# Minibinder design against a Sphingobacterium nuclear transport factor 2 family protein

Target sequence: MRTTLKTIAAALIMVTSLSSFASEKANPLKDVKSDMVIGSYVDAVTVGSIDLNKFLFADDFQYSNVNNNDRVGKKEYIKFLKANKGNKYDCKSSYEVLSQDGKVCVAKATMAFDNFTRVDYITLNQGKDGWKVSKVETTYP

Starting minibinder: MPIDPDEPPYVIRIMYGDQQFEVLFRGGWITVNFKRPNGDETDSYTYEDPATAALAAAADDDDEEALDELIEIARAAVEEAVEEYEREHR

Here is the predicted structure of the unmutated complex.
């Protein structure tokens, strides 16, 4: 029987310090432009920077992977990003804004790995609490 | 090790390098599934951890502290499985 638990238990004790937080953190993205929100999303995915994740996504956010019809909502996508906290992808990333029309912005993020490329089509909407990502559609061209 | 086919596992997906692993928590057991770079074949490694049954149930019920603990267990399980795989397939 393999017991990875001995090592894990010690690490877990150090991670559980969420005992108090302000009733609600101010949204650091409230007044930033859509371009900065896109960059924060790319960082969340490629660098594992998770501290902005609760502010990045609209409540009705939907993720889809076009290749396998995988579809998840905000809760599951944030769980995936949280599970990959601090895990830098070994890829070259870039993004470009494809359109911005009033309160809607569409961007394309490209993540080029050695053996494959991931492309995210990102839809952002501007509401009263700033720009938020409302849809991501991932393809592997 | 038998997995109850009627109980859905709690699933955490971990990236390690450019490879994705699925970590399944069911009934106090941890299964780590690999995808090979060239296909759909999956190696899997299973570890017993009775305490994870309660953690998985709590995480499924939106307990963030339980999810944090389970994520760290999943990370360590992936590392262990990768090390074991490398020893077997050098």
């Amino acid at each position: 029987m393999r017991t990875t638990l001995k090592t894990i238990a010690a690490a877990l004790i150090m991670v559980t310090s969420l005992s108090s937080f302000a009733s609600e953190k101010a949204n650091p993205l409230k007044d930033v432009k859509s371009d900065m929100v896109i960059g924060s999303y790319v960082d969340a995915v490629t660098v594992g920077s998770i501290d902005l994740n609760k502010f990045l996504f609209a409540d009705d956010f939907q993720y889809s992977n076009v290749n396998n019809n995988d579809r998840v909502g905000k809760k599951e996508y944030i769980k995936f990003l949280k599970a990959n906290k601090g895990n830098k992808y070994d890829c070259k990333s870039s993004y470009e804004v494809l359109s911005q029309d009033g309160k809607v912005c569409v961007a394309k993020a490209t993540m080029a790995f050695d053996n494959f490329t991931r492309v995210d089509y990102i839809t952002l909407n501007q509401g009263k609490d700033g720009w938020k990502v409302s849809k991501v559609e991932t393809t592997y061209p | 090790m038998p997995i109850d086919p009627d109980e859905p596992p709690y699933v955490i997906r971990i990236m390690y390098g450019d490879q994705q692993f699925e970590v399944l928590f069911r009934g106090g057991w941890i299964t780590v599934n690999f995808k090979r770079p060239n296909g759909d074949e999956t190696d899997s490694y299973t570890y017993e951890d009775p305490a994870t049954a309660a953690l998985a149930a709590a995480a499924d019920d939106d307990d963030e502290e339980a999810l944090d603990e389970l994520i760290e267990i999943a990370r360590a399980a992936v590392e262990e499985a990768v090390e074991e795989y490398e020893r077997e397939h050098r």

All structures and effects on binding described here were computed, not measured, and reflect a structure prediction model's assessment of the interface.

## Trial 1: P5L

P5L was predicted to be harmless. Neither proline nor leucine at this binder loop position kept a lasting contact with the target. The binder settled somewhat differently, but the added hydrophobic surface found no partner, and the starting design remained the running best.

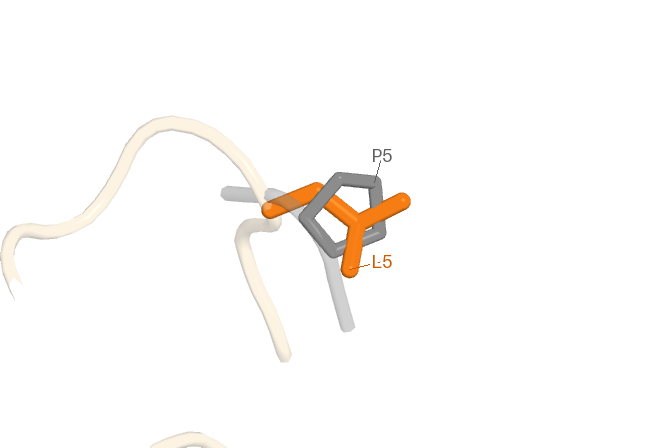
P5L, with no target residue near enough to draw; close-ups show the old side chain in gray, the new one in orange and target residues in blue. Throughout, dashed lines are the polar contacts of just the one model drawn; the text follows the consensus of the predictions, so the two can differ.

## Trial 2: Y47G, I71L, I73E

Together, Y47G, I71L and I73E were predicted to be harmful. Only I71, in binder helix 2, had engaged the target, resting against K82 and A83. The variant could not be placed reliably. Losing an aromatic from strand 4 or putting a charge at helix position 73 might have unsettled the fold, but no single mutation could be blamed.

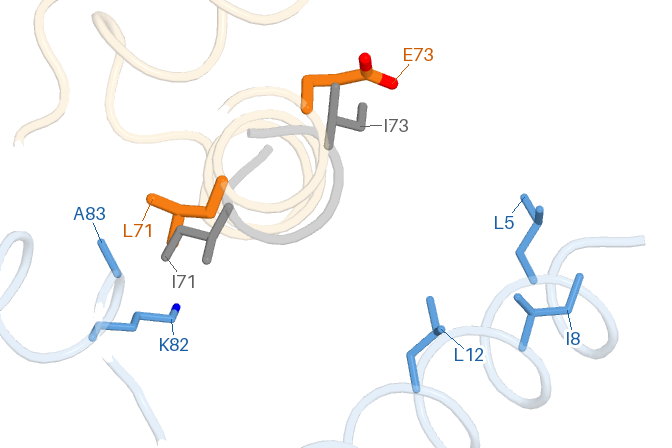
I71L and I73E, shown with target L5, I8, L12, K82 and A83.

## Trial 3: I14A, E65N, E80Q

The combination of I14A, E65N and E80Q came out as harmless in the prediction. Binder I14, in strand 1, had only grazed target A83 and N84, and the two helix 2 glutamates had no regular partners, so there may have been little to lose. The variant's placement was uncertain, and it was not kept.

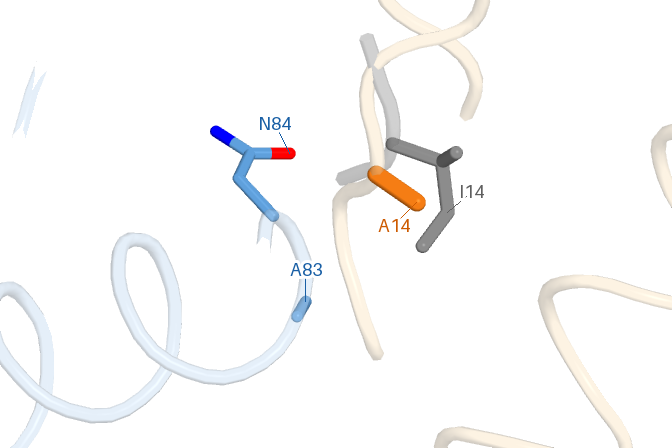
I14A beside target A83 and N84.

## Trial 4: D49V, E69T, I73S

A harmful effect was predicted for D49V, E69T and I73S. None of the original residues held the target, and the variant had no dependable binding position, so contacts did not explain the result. Threonine and serine are relatively poor helix formers and may have weakened binder helix 2, though the loop mutation D49V could also have contributed.

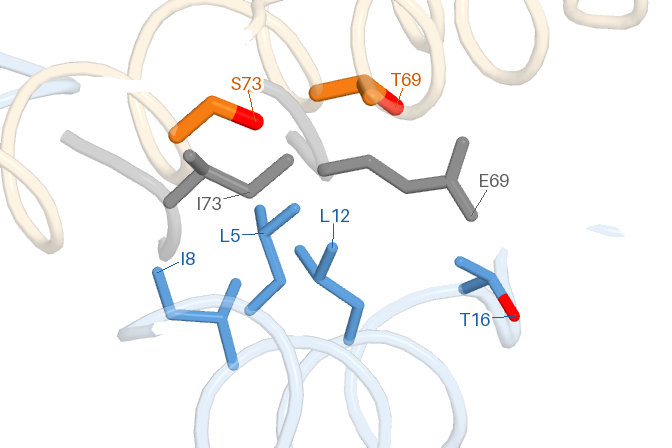
I73S and E69T, with the variant laid onto the earlier design's pose, near target L5, I8, L12 and T16.

## Trial 5: D49A

D49A was predicted to be harmless. The binder moved on the target, but this loop position formed no persistent contact as either aspartate or alanine. Its negative charge appeared dispensable, although that did not establish whether the bulkier valine of trial 4 was tolerated.

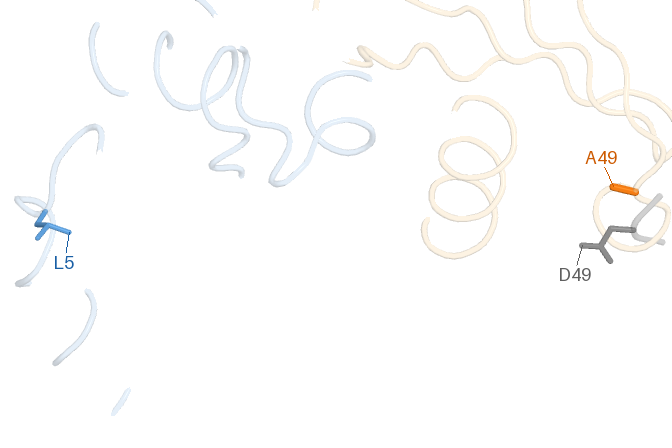
D49A near target L5.

## Trial 6: R13Y

The prediction for R13Y was harmless, with no gain. Binder R13, in strand 1, had lain against target F80 and made a backbone hydrogen bond to N84. Tyrosine could in principle preserve both, but the variant's placement was too uncertain to show whether it did.

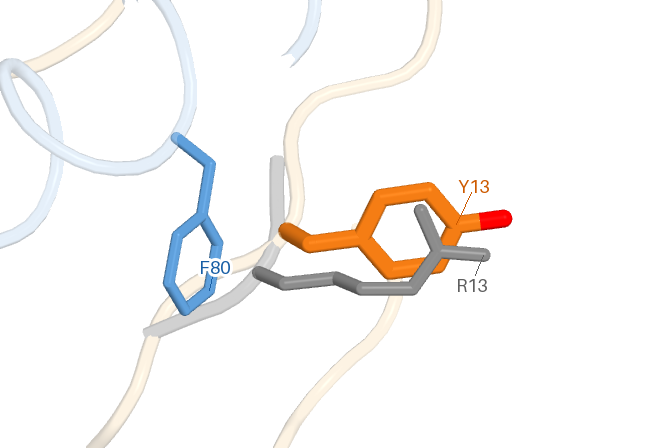
R13Y next to target F80.

## Trial 7: E48L

E48L was predicted to be harmful. Binder E48, in strand 4, had no sustained contact with the target, and the leucine variant could not be positioned with confidence. The contacts offered no explanation for the decline.

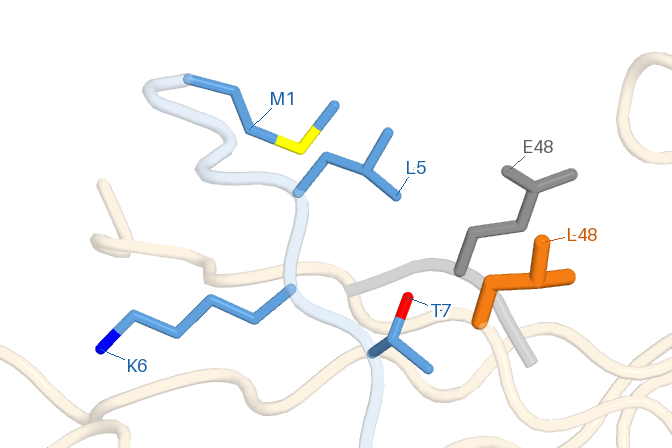
E48L with target M1, L5, K6 and T7.

## Trial 8: Y10D

Y10D proved harmful in the prediction. Binder Y10, in strand 1, had hydrogen-bonded to target K79, whereas the aspartate variant had no reliable arrangement on the target. An acid near a lysine looks attractive, but aspartate is much shorter, offers little surface to the lysine's aliphatic stem and favors strands poorly. Any of these may have outweighed the charge match.

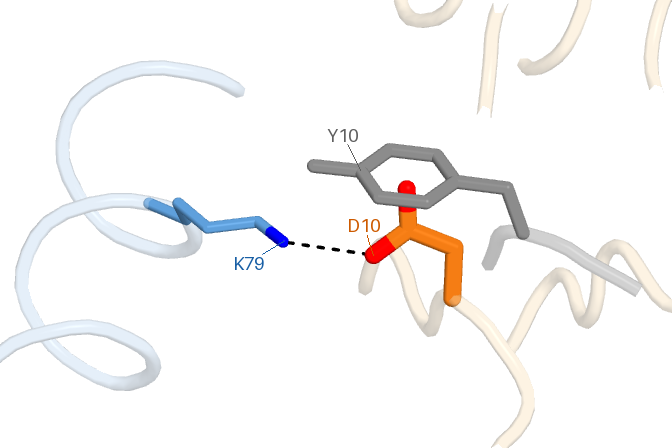
Y10D beside target K79.

## Trial 9: I14A

On its own, I14A was predicted to be harmless. Isoleucine had brushed target A83 and N84, while alanine brushed only N84. Next door, binder R13 gained a salt bridge with target D70 and lost its backbone hydrogen bond to N84, changes that may have offset each other. The starting design was still the running best.

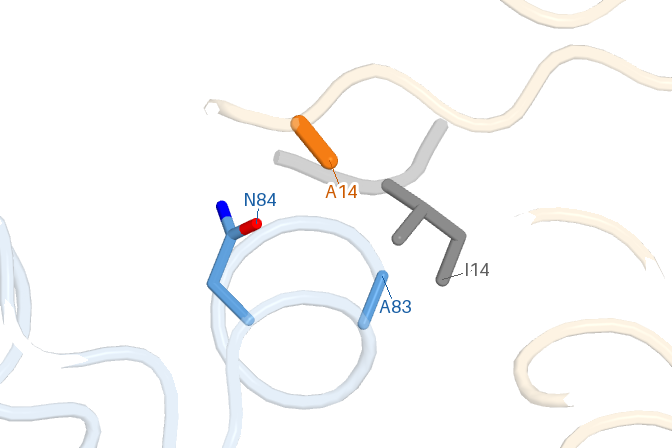
The single mutation I14A with target A83 and N84.

## Trial 10: M15R

M15R was also predicted to be harmless. Binder M15, in strand 1, had nestled against target F80, N84 and Y89, with backbone hydrogen bonds to N84 and N87. Arginine kept those bonds, lay along N84, N87 and Y89, and added hydrogen bonds to the backbone of target V45 and N87.

However, the F80 contact disappeared, the binder shifted, and binder R75 lost its bond to the backbone of target K85. The site seemed to accept either long, flexible side chain, with gains and losses roughly balanced.

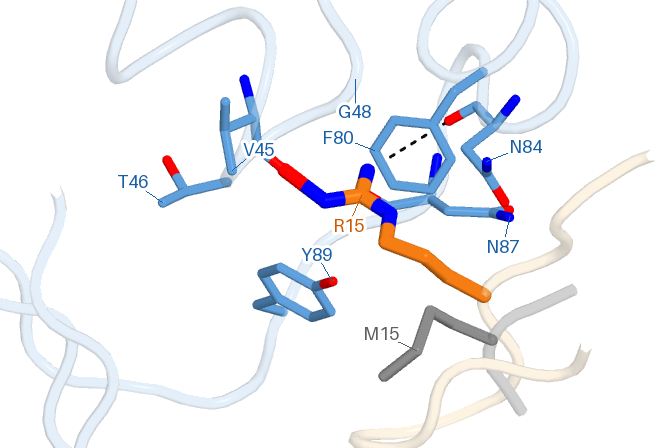
M15R among target V45, F80, N84, N87 and Y89.

## Trial 11: R75Q

For R75Q, the predicted effect was harmless. Binder R75, in helix 2, had hydrogen-bonded to the backbone of target A83 and K85, where a target helix ends and exposed carbonyls would suit a donor. Glutamine can also donate hydrogen bonds, but the modelled complex was too doubtful to confirm that it took over.

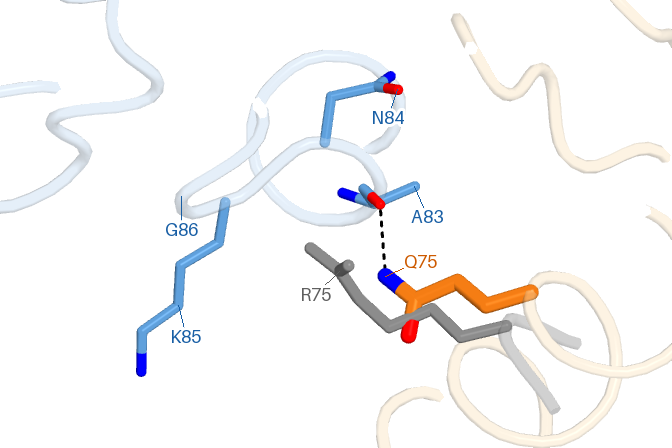
R75Q near target A83, N84, K85 and G86.

## Trial 12: L67I, E69Q, R75Q

Combining L67I, E69Q and R75Q in binder helix 2 was predicted to be harmful. L67 had leaned on target K79, R75 had bonded to the target backbone, and E69 had no stable partner. No trustworthy placement emerged for the variant. Since R75Q alone was tolerated, suspicion fell on the other mutations or the combination; beta-branched isoleucine might fit against K79 less well than leucine.

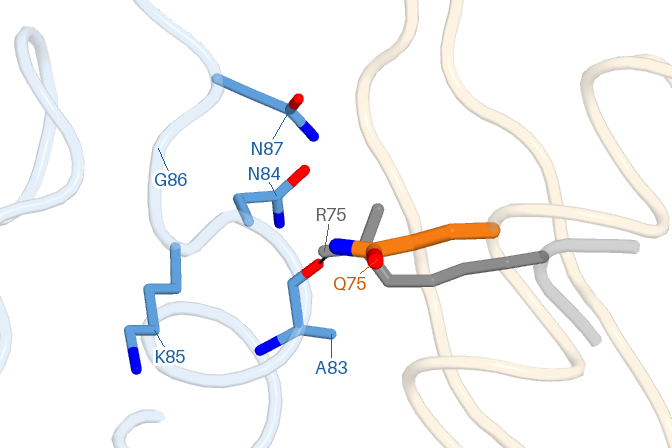
R75Q in the triple variant, with target A83 through N87.

## Trial 13: I12F, K35L, A51S

The set I12F, K35L and A51S was predicted to be very helpful. In binder strand 1, I12 had scarcely reached target A83, whereas F12 lay against both K79 and A83. A broad aromatic ring suits the surface formed by a lysine stem and an alanine methyl group. Positions 35, in strand 3, and 51, in helix 1, held no consistent target contact before or after.

The binder also repositioned. Its R13 gained a salt bridge with target D70, M15 reached F113, and L67 met K82, while the Y10 hydrogen bond to K79 and the M15 contact with F80 were lost. F12 was a plausible contributor, but the trial did not separate the mutations. All three were carried into the new running best.

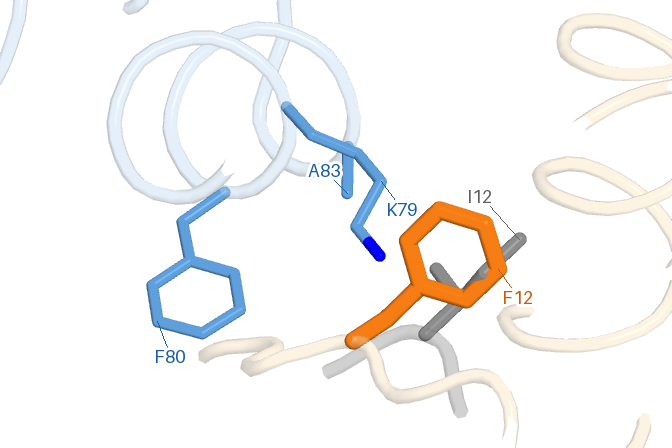
I12F with target K79, F80 and A83.

## Trial 14: D68M

D68M was predicted to be severely harmful. Binder D68, in helix 2, had formed a salt bridge with target K82. Methionine cannot pair with that charge, and the variant lost any well-defined position on the target. This suggested that the ion pair was an important anchor, even with binder E64 available nearby.

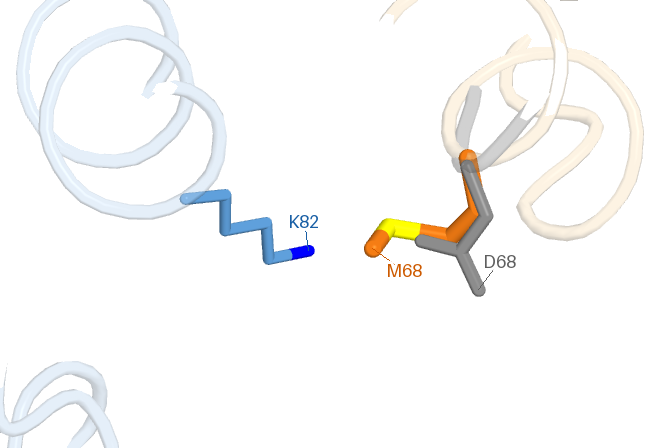
D68M beside target K82.

## Trial 15: E41I

A helpful effect was predicted for E41I. Neither residue at this binder loop position engaged the target steadily, but nearby binder P37 gained a backbone hydrogen bond to target N65. The benefit was probably indirect, perhaps through a change in the loop's conformation. E41I joined the running best.

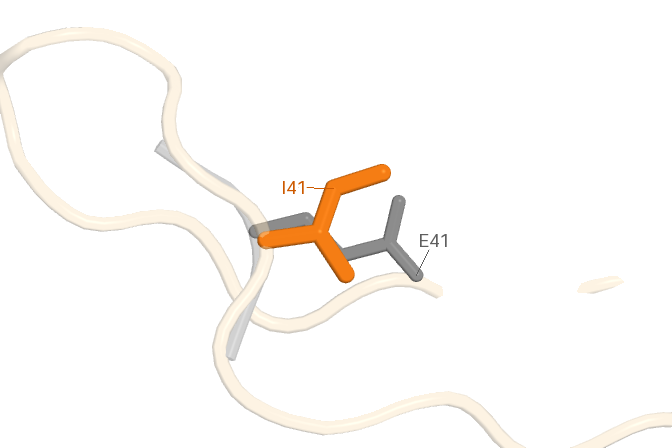
E41I, with no target residue close enough to be drawn.

## Trial 16: Q20A, N38G, I71V

Q20A, N38G and I71V together were predicted to be very harmful. In binder strand 2, Q20 had hydrogen-bonded to target Y140, which alanine did not. In the loop, N38 had made a backbone hydrogen bond to target N68, while glycine only skimmed N65, N67, N68 and Y140. In helix 2, valine kept I71's contact with target A83 but no longer reached K82.

The bond from binder P37 to target N65 also vanished. Each mutation shortened a side chain, and glycine may have loosened the loop, but their shares of the loss were unresolved.

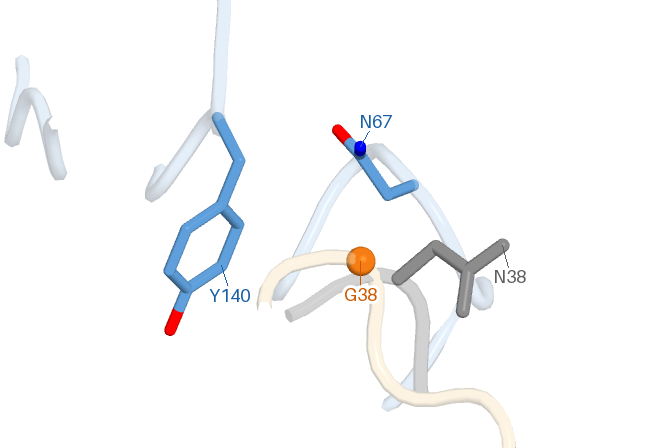
N38G near target N67 and Y140.

## Trial 17: F21H

F21H was predicted to be helpful. This binder strand 2 position had no lasting target contact with either ring, yet binder I14 now sat against target A83. The smaller, more polar histidine may have let neighboring strand 1 adjust, though the contacts did not establish a mechanism. The variant became the running best.

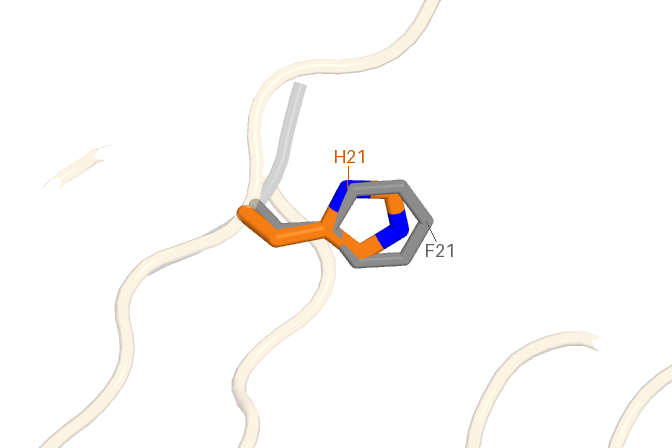
F21H, with no target residue within drawing range.

## Trial 18: N38D

The prediction classed N38D as harmless. Aspartate kept this binder loop residue's backbone hydrogen bond to target N68. The two side chains are nearly the same shape, so geometry probably mattered more here than charge. The running best retained asparagine.

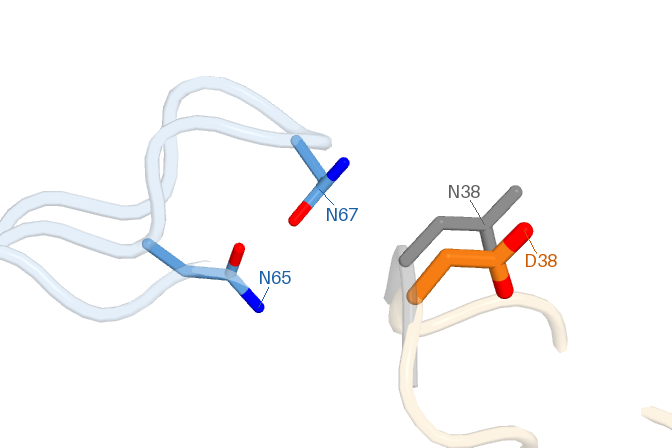
N38D beside target N65 and N67.

## Trial 19: F12V

F12V was predicted to be strongly harmful. Binder F12 had covered target K79 and A83, but valine made only glancing contact with A83, much like the original isoleucine. Binder P37 also lost its backbone hydrogen bond to target N65. This single mutation supported the inference that position 12 needed more reach and surface than these beta-branched residues offered, and F12 stayed.

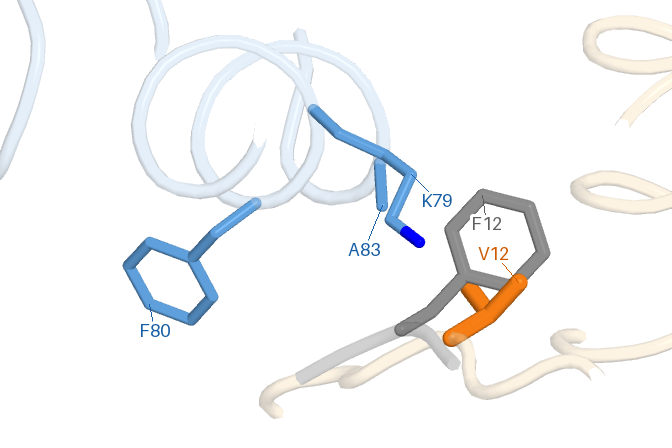
F12V with target K79, F80 and A83.

## The final design and what the target favors

The best design overall came from trial 17 and carried I12F, F21H, K35L, E41I and A51S. It was predicted to bind far better than the starting design, with a confidently modelled interface.

Final sequence: MPIDPDEPPYVFRIMYGDQQHEVLFRGGWITVNFLRPNGDITDSYTYEDPSTAALAAAADDDDEEALDELIEIARAAVEEAVEEYEREHR

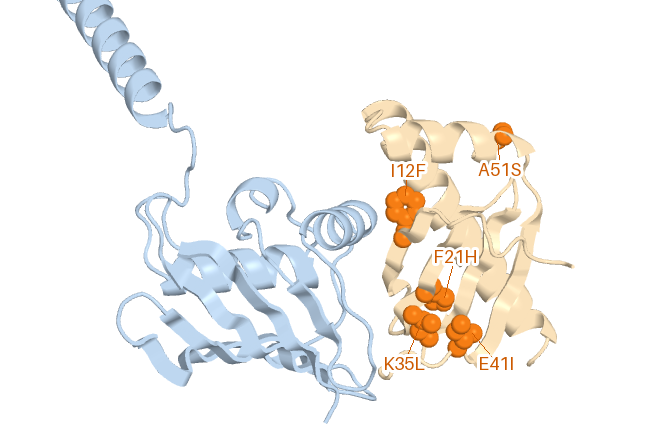
The whole final complex, with the target in pale blue, the binder in pale orange and side chains that differ from the start as orange spheres.

The predictions favored gripping the target helix from K75 to N84 with binder strand 1 and helix 2. In the strand, they favored aromatics at binder positions 10 and 12, with Y10 against target K79 and F12 across K79 and A83. Binder V11 and R13 lay against target F80, R13 paired with D70, and I14 met A83. Backbone hydrogen bonds ran from binder V11, R13 and M15 to target K79, N84 and N87, and position 15 accepted methionine or arginine against target Y89.

In helix 2, the favored pattern put acids opposite the target's lysines: binder D62, in the preceding loop, faced K75, while E64 and D68 faced K82. Hydrophobic binder L67 and I71 covered target K79, K82 and A83, and binder R75 bonded to the backbone of target A83 and K85. At a second patch, binder P37 rested on target F116 and Y140, and P37 and N38 made backbone hydrogen bonds to target N65 and N68. Binder I41 and H21 appeared to help indirectly.

The predictions argued most clearly against shrinking binder F12 to valine or replacing the D68 charge with methionine. They also disfavored aspartate at binder position 10, leucine at 48, and trimming Q20, N38 and I71 together.